Single substitutions in an antibody Fv against a bacterial Se/S carrier-like protein

The target was a bacterial putative Se/S carrier protein-like domain-containing protein.

Target sequence: MNAQQYCVFLFPSVSYVLKAEKILKDRKIDHKLIPVPRQISADCGVCLRIAVDQQEIVVGMLQGTADWESMVLL

Starting Fv, with its heavy (H:) and light (L:) chains each numbered sequentially: VH: QVQLVQSGAEVKKPGASVKVSCKASGYTFTDGWMHWVRQAPGQGLEWMGLIVPEDGSTKYAPRLQDRVTMTRDTSTSTVYMELSSLRSEDTAVYYCAREYNNGGLDYWGQGTTVTVSS VL: DVVMTQSPLSLPVTLGQPASISCKSSQSVTYINSKWSLHWFQQRPGQSPRRLIYKISNRASGVPDRFSGSGSGTDFTLKISRVEAEDVGVYYCMQRLQFPITFGQGTRLEIK

Co-folded model of the target and the binder:
């Protein structure tokens, strides 16, 4: 069995990040806002981290409302 | 019914700029993202970038980021792509394409031919 | 950048026969449940591209069931079970995992 892994969602703007976080807070999904790692993007910013095993549920909550630029495994 | 209607063909000289429009209809303009993709004659597809109509955010392909600008006008449901400092290799058909619900580029405009010749 | 490599680049096929197009990525586009990142497009002669298959295996609206997509990791396949004359054109795979978005070089399908 693999150890618990995380993934991050990158968004086009701060307002999208905040929309996404609100959705996850309201639905009580564990998450964390972290700085975008430099190896993923040279741009400064904040991304949304979740456990990879919640990816499907989170995608279902966000798509169409808080769409993302990319999703990267950590 | 989703439609993306682009502005007409353009002929430009090297060093000029071109601005192509893409008018969206048949859906709520701010619900999707608009991408631009170009295709040089006889060549494949090259992604140029996107604009998020809701807030005007943009992301550009690194090769083009110093020459491309994308804007939108929510009152007319129109996005624009401007490419400056044109070169002969910019001769291509330019497409706008919508992205909705991570479904890829589900609707494409008819294309706008831009010819750059001296 | 994620490089998408298609093979073959030219695919002559006899009407009614199956066809298969390969698309390989330079990085894995499959995390657990990351099907969202791989799509296929068809461009008929003189036309704009159209979405054919999205999220690896879902047919777009109006696409005949003779088209199917599959794959995982770095290896993806588009299949046509019985090629028809209207299938002539160029087929592209596209990765949407990360920016910049990249396409395969295209596979030109033509009738022998």
């Amino acid at each position: 069995m693999n150890a618990q892994q995380y993934c991050v969602f990158l968004f086009p703007s701060v307002s999208y990040v905040l929309k996404a976080e609100k959705i996850l807070k309201d639905r009580k999904i564990d998450h964390k806002l972290i700085p975008v790692p430099r190896q993923i993007s040279a741009d400064c910013g904040v991304c949304l981290r979740i456990a990879v095993d919640q990816q499907e549920i989170v995608v279902g909550m966000l798509q169409g409302t808080a769409d993302w630029e990319s999703m990267v495994l950590l | 019914q989703v439609q993306l209607v682009q502005s007409g063909a353009e002929v430009k000289k090297p060093g000029a700029s071109v601005k192509v429009s893409c008018k969206a209809s048949g859906y709520t303009f701010t619900d999707g993202w608009m991408h631009w993709v170009r295709q040089a004659p006889g060549q494949g597809l090259e992604w140029m970038g996107l604009i998020v109509p809701e807030d005007g955010s943009t992301k550009y392909a690194p090769r083009l980021q110093d020459r491309v600008t994308m804007t939108r006008d929510t009152s007319t449901s129109t996005v624009y792509m401007e490419l400056s400092s044109l070169r002969s290799e910019d001769t291509a058909v330019y497409y706008c394409a919508r992205e909705y619900n991570n479904g890829g580029l589900d609707y494409w405009g008819q294309g706008t031919t831009v010819t750059v010749s001296s | 950048d994620v490089v998408m490599t298609q093979s073959p680049l030219s695919l002559p096929v006899t009407l009614g026969q199956p066809a298969s197009i390969s698309c390989k990525s330079s990085q894995s586009v499959t995390y657990i449940n990351s099907k969202w990142s791989l799509h296929w497009f068809q461009q008929r002669p003189g036309q704009s591209p159209r979405r054919l298959i999205y999220k690896i295996s879902n047919r777009a609206s109006g696409v005949p069931d003779r088209f199917s997509g599959s794959g995982s990791g770095t290896d993806f396949t588009l299949k046509i079970s019985r090629v028809e004359a209207e299938d002539v054109g160029v087929y592209y795979c596209m990765q949407r995992l990360q920016f910049p978005i990249t396409f395969g070089q295209g596979t030109r399908l033509e009738i022998k």

All structures and all effects on binding were predicted by computer rather than measured.

The first round took the starting design as the reference. With H:Asn102Gly, the modelled complex seemed far more loosely bound, and the substitution was dropped. The asparagine in CDR-H3 had rested against target Trp68, whereas the variant could not be placed reliably. Glycine removes the side chain and loosens the backbone, and either change may have mattered.

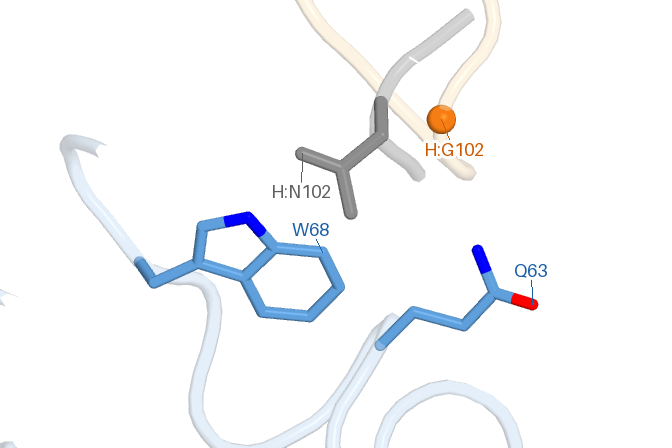
H:Asn102Gly is overlaid on the reference pose, with the old residue gray, the new one orange, and target Gln63 and Trp68 blue. Here and below, any dashes link polar atoms that lie close in one sampled model; a bond that most other predictions lack is treated as absent in the text.

All told, the H:Glu54Val variant was predicted to bind more weakly and was set aside. In CDR-H2, the glutamate had formed a hydrogen bond to target Tyr16 and a salt bridge with target Lys19. Valine can make neither, which probably explains the loss, although the variant's placement was uncertain.

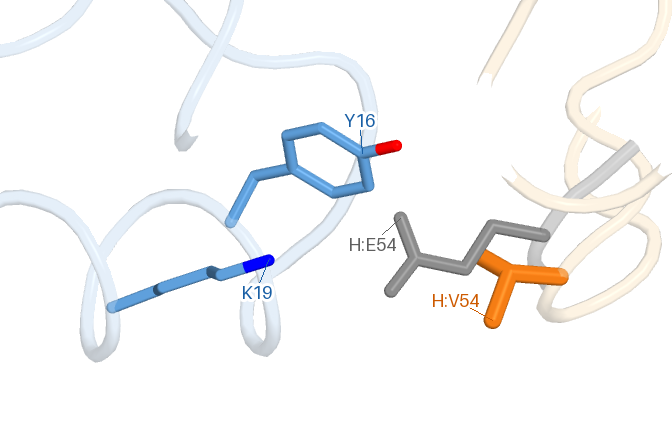
H:Glu54Val is shown beside target Tyr16 and Lys19.

L:Tyr31Ile, compared with the reference, was predicted to preserve affinity. Both side chains lay against target Leu73, suggesting that this CDR-L1 contact needed a nonpolar surface but not necessarily a ring. The reference kept its tyrosine.

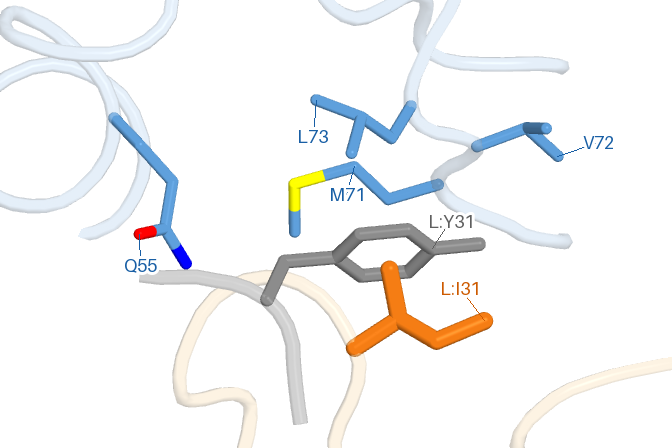
L:Tyr31Ile is shown with target Gln55, Met71, Val72 and Leu73.

Given H:Asn102Gln, binding was expected to improve, and this variant became the reference. Glutamine kept the packing against target Trp68 and added a hydrogen bond to its backbone, plausibly because an extra methylene let the amide reach farther. Elsewhere, L:Ile32 gained contact with target Met71 and Leu73, so the benefit may not have been purely local.

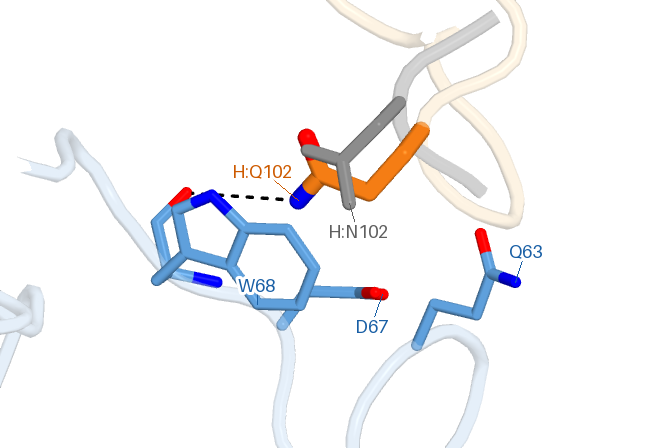
H:Asn102Gln is shown with target Gln63, Asp67 and Trp68.

Once L:Ile32Leu was introduced, binding was expected to increase, and the substitution joined the reference. The isoleucine in CDR-L1 had touched target Met71 and Leu73 while its backbone hydrogen-bonded to target Gln55. Leucine only grazed target Val52, so these contacts did not explain the gain.

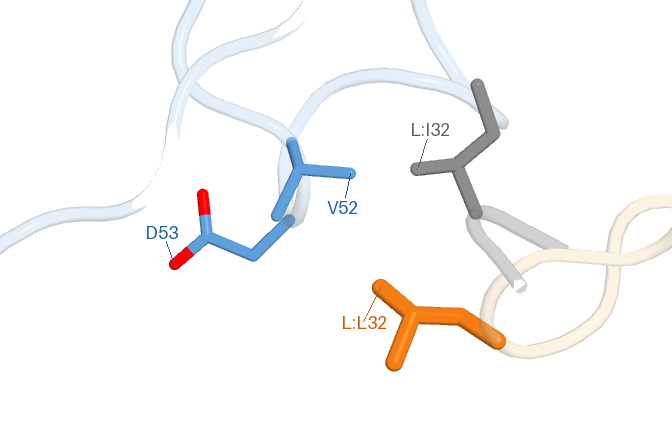
L:Ile32Leu is shown near target Val52 and Asp53, with the earlier binder overlaid on the new pose.

With H:Val52Tyr, the computed complex seemed much more loosely bound, and valine was retained. This CDR-H2 residue had sat against target Pro12 and Tyr16. No dependable structure emerged for the variant, but a large ring may not have fitted where a compact branched side chain did.

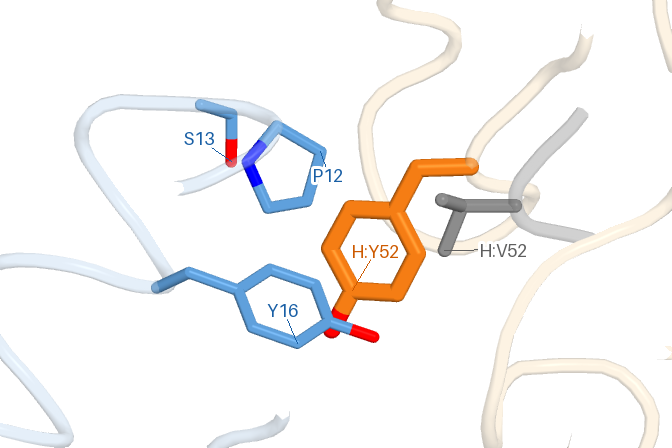
H:Val52Tyr is shown with target Pro12, Ser13 and Tyr16.

Overall, the H:Trp33Lys variant was predicted to bind far more weakly and was discarded. The tryptophan in CDR-H1 had spanned two stretches of the target, touching Pro12 and Tyr16 in one and Asp67 and Trp68 in the other. The variant had no trustworthy placement, and a thin, charged lysine presumably could not replace the broad indole surface.

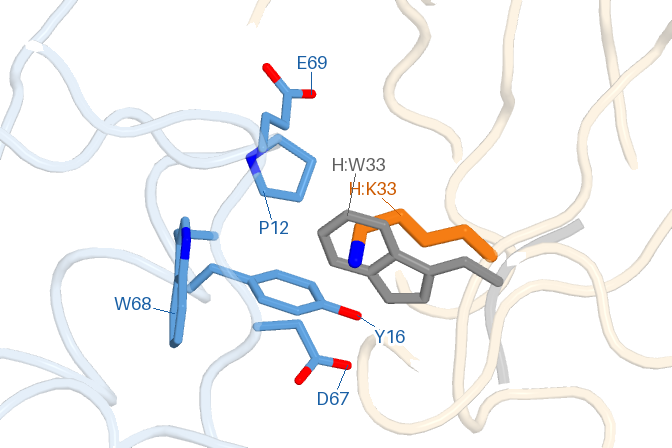
H:Trp33Lys is shown among target Pro12, Tyr16, Asp67, Trp68 and Glu69.

L:Phe99Tyr, set against the reference, was predicted to reduce affinity sharply and was not kept. The phenylalanine in CDR-L3 had leaned on target Glu69, while the variant's contacts could not be established. Tyrosine adds only a hydroxyl, which may have been crowded or buried without a partner.

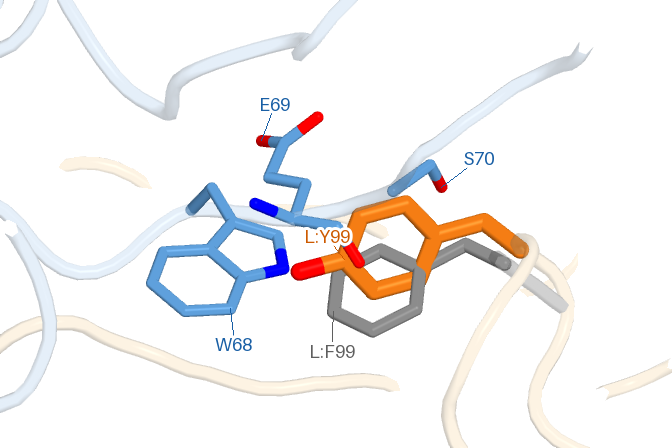
L:Phe99Tyr is overlaid on the reference pose near target Trp68, Glu69 and Ser70.

Given H:Lys59Asn, the expectation was greatly diminished binding, so lysine stayed. This CDR-H2 residue only brushed target Glu69 in the reference, although the two had formed a salt bridge in the starting design. The variant could not be positioned with confidence. Losing a positive charge near the glutamate may have hurt, but so light a contact did not account for the size of the drop.

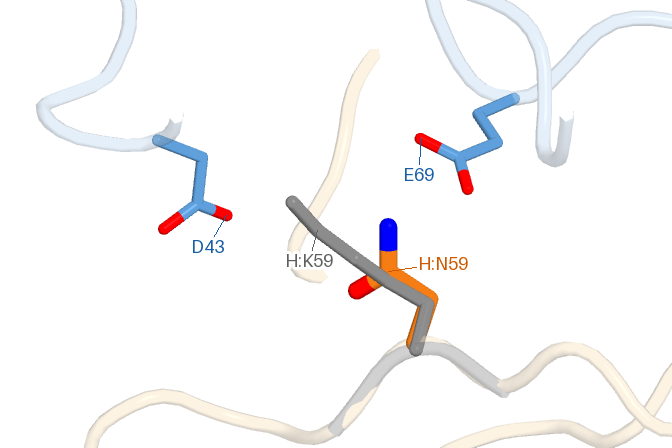
H:Lys59Asn is overlaid on the reference pose with target Asp43 and Glu69.

Once H:Gln102Arg was made, binding was expected to decrease, and the reference stood. Like glutamine, arginine lay against target Trp68 and hydrogen-bonded to its backbone. However, L:Arg96 lost its own hydrogen bond to that backbone, suggesting that the longer, charged newcomer disturbed a neighbor. A substitution can keep its own contacts and still cost one elsewhere.

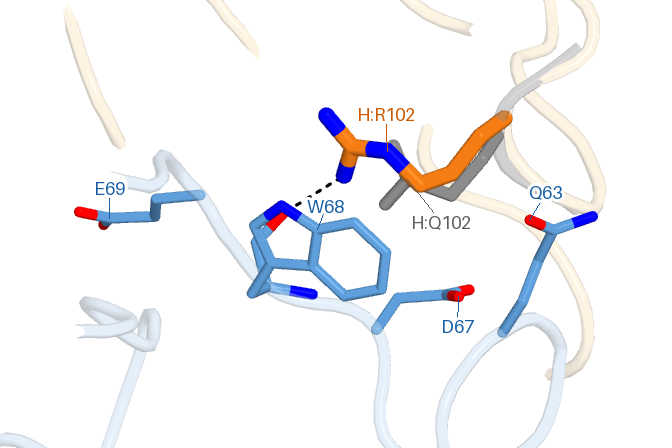
H:Gln102Arg is shown with target Gln63, Asp67, Trp68 and Glu69.

With L:Tyr31Ile, now tried next to L:Leu32, the modelled complex seemed about as tightly bound as the reference. Isoleucine kept the contact with target Leu73 and added target Met71, while L:Leu32 settled against target Val52. The extra packing brought no clear advantage, and tyrosine again remained.

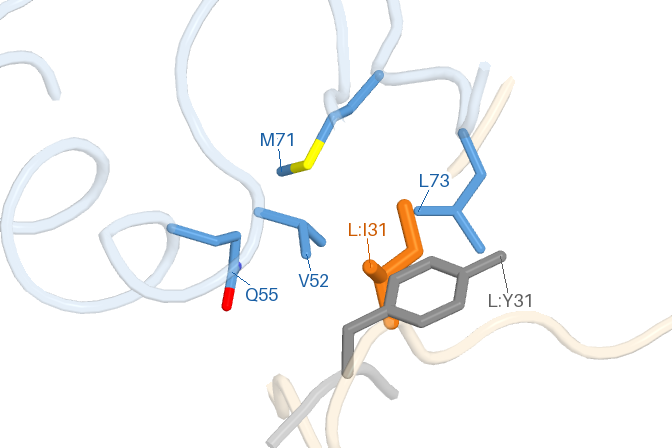
L:Tyr31Ile is shown with target Val52, Gln55, Met71 and Leu73.

All told, the H:Ser57Trp variant was computed to bind much more weakly and was rejected. The serine in CDR-H2 had made only glancing contact with target Pro12 and Ser13, and the variant gave no reliable arrangement. There may have been too little room for tryptophan beside this target loop, since light contact need not mean spare space.

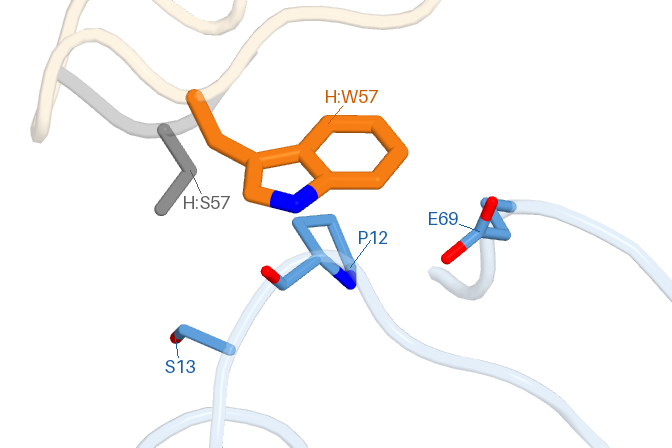
H:Ser57Trp is shown with target Pro12, Ser13 and Glu69.

L:Arg96His, compared with the reference, was predicted to reduce affinity greatly, and arginine was kept. From CDR-L3, it had hydrogen-bonded to the backbone of target Trp68 and Glu69. Histidine is shorter and usually neutral, so it probably could not reproduce those bonds, though its position remained unresolved.

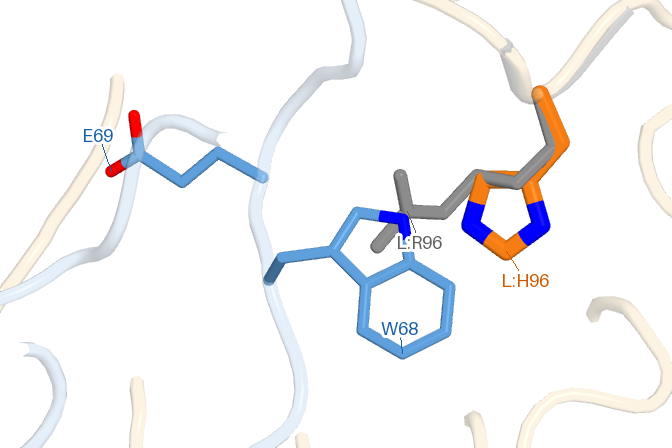
L:Arg96His is overlaid on the reference pose beside target Trp68 and Glu69.

Given H:Ser57Met, binding was expected to be much diminished, leaving the reference unchanged. Serine had just skimmed target Pro12 and Ser13, and the methionine variant could not be placed convincingly. That a flexible side chain fared poorly, as the rigid tryptophan had, pointed toward a size limit here.

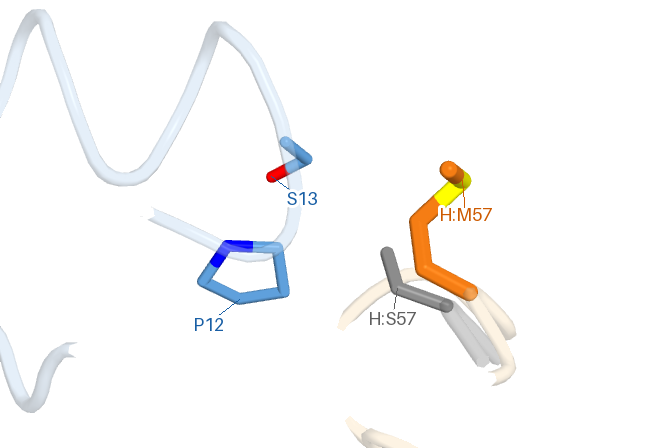
H:Ser57Met is shown beside target Pro12 and Ser13.

Once H:Gln102Ile was introduced, binding was expected to fall far below that of the reference, and glutamine stayed. The variant's geometry was uncertain, but isoleucine has no polar group to replace glutamine's hydrogen bond to the backbone of target Trp68. Together with the glycine, asparagine and arginine results, this suggested a preference for a neutral, polar side chain with enough reach.

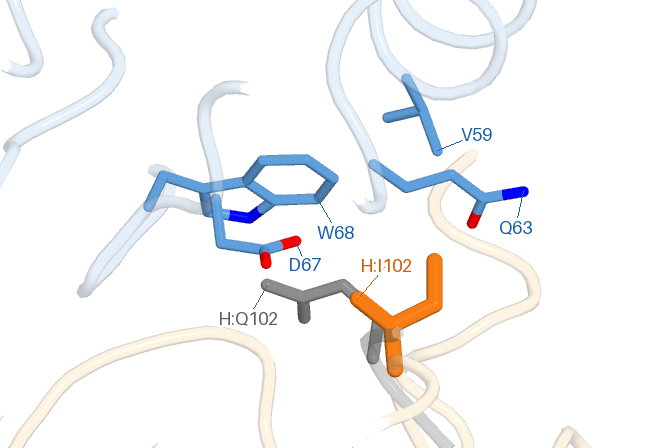
H:Gln102Ile is overlaid on the reference pose with target Val59, Gln63, Asp67 and Trp68.

With L:Phe99Met, the modelled complex seemed more tightly bound, and the variant became the reference. Methionine still rested on target Glu69, and its backbone now hydrogen-bonded to target Ser70. Next door, L:Gln98 gained a hydrogen bond to the backbone of target Met71 and contact with target Val72, while H:Gln102 reached target Gln63. A flexible side chain may have let CDR-L3 settle along this target strand better than either aromatic ring allowed.

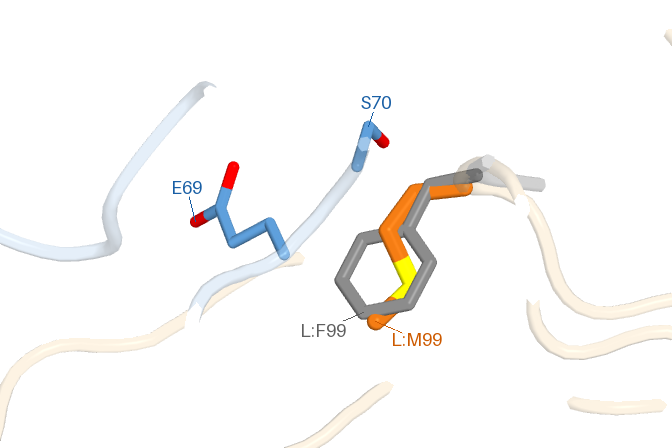
L:Phe99Met is shown beside target Glu69 and Ser70.

On balance, the L:Leu32Gly variant was predicted to bind about as strongly as the reference, which kept leucine. The leucine had by now been resting on target Asp53, whereas glycine made no consistent contact. The salt bridge between H:Lys59 and target Glu69, present in this reference, also disappeared. The contacts did not explain why these losses were tolerated.

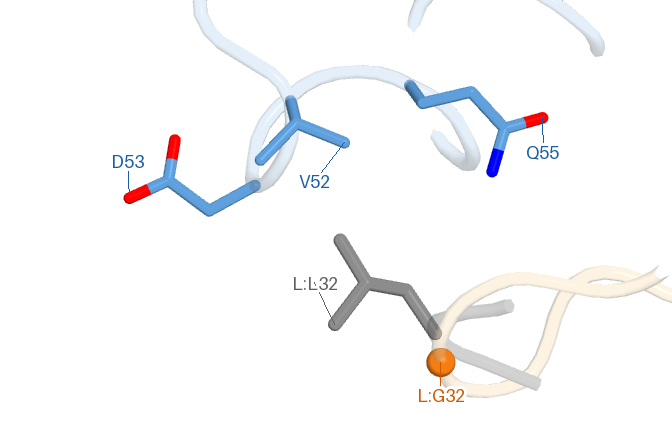
L:Leu32Gly is shown with target Val52, Asp53 and Gln55.

The best design overall was H:Asn102Gln + L:Ile32Leu + L:Phe99Met. It was predicted to bind far better than the starting design, and its interface was modelled with confidence.

Final sequence: VH: QVQLVQSGAEVKKPGASVKVSCKASGYTFTDGWMHWVRQAPGQGLEWMGLIVPEDGSTKYAPRLQDRVTMTRDTSTSTVYMELSSLRSEDTAVYYCAREYNQGGLDYWGQGTTVTVSS VL: DVVMTQSPLSLPVTLGQPASISCKSSQSVTYLNSKWSLHWFQQRPGQSPRRLIYKISNRASGVPDRFSGSGSGTDFTLKISRVEAEDVGVYYCMQRLQMPITFGQGTRLEIK

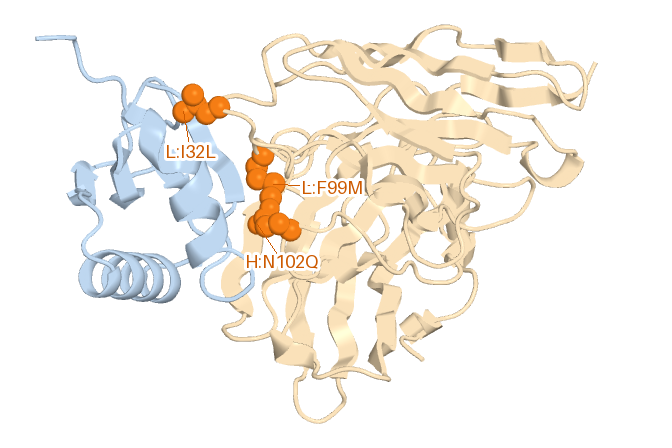
The whole final complex is shown with the target pale blue, the binder pale orange, and the side chains of H:Asn102Gln + L:Ile32Leu + L:Phe99Met as orange spheres.

The predictions favored a binder that held both the target patch from Pro12 to Lys19 and the stretch from Asp67 to Val72. A broad aromatic side chain at H:33 bridged the two. At the first patch, the preferred residues were a compact hydrophobic one at H:52, an acidic one at H:54 facing target Tyr16 and Lys19, and a small one at H:57.

Along the second stretch, the predictions favored arginine at L:96 for hydrogen bonds to the target backbone, lysine at H:59 near target Glu69, and flexible methionine at L:99. Glutamine was the best residue tried at H:102, although in the final complex it lay against target Gln63 and Trp68 without its earlier hydrogen bond. CDR-L1 was more forgiving: tyrosine and isoleucine served similarly at L:31, while at L:32 leucine outdid isoleucine but was roughly matched by glycine.

The changes to avoid, by these predictions, were added bulk at H:52 or H:57, tyrosine at L:99, and glycine, isoleucine or arginine at H:102. Each substitution that gave up the ring at H:33 or the charged side chain at H:54, H:59 or L:96 was also disfavored.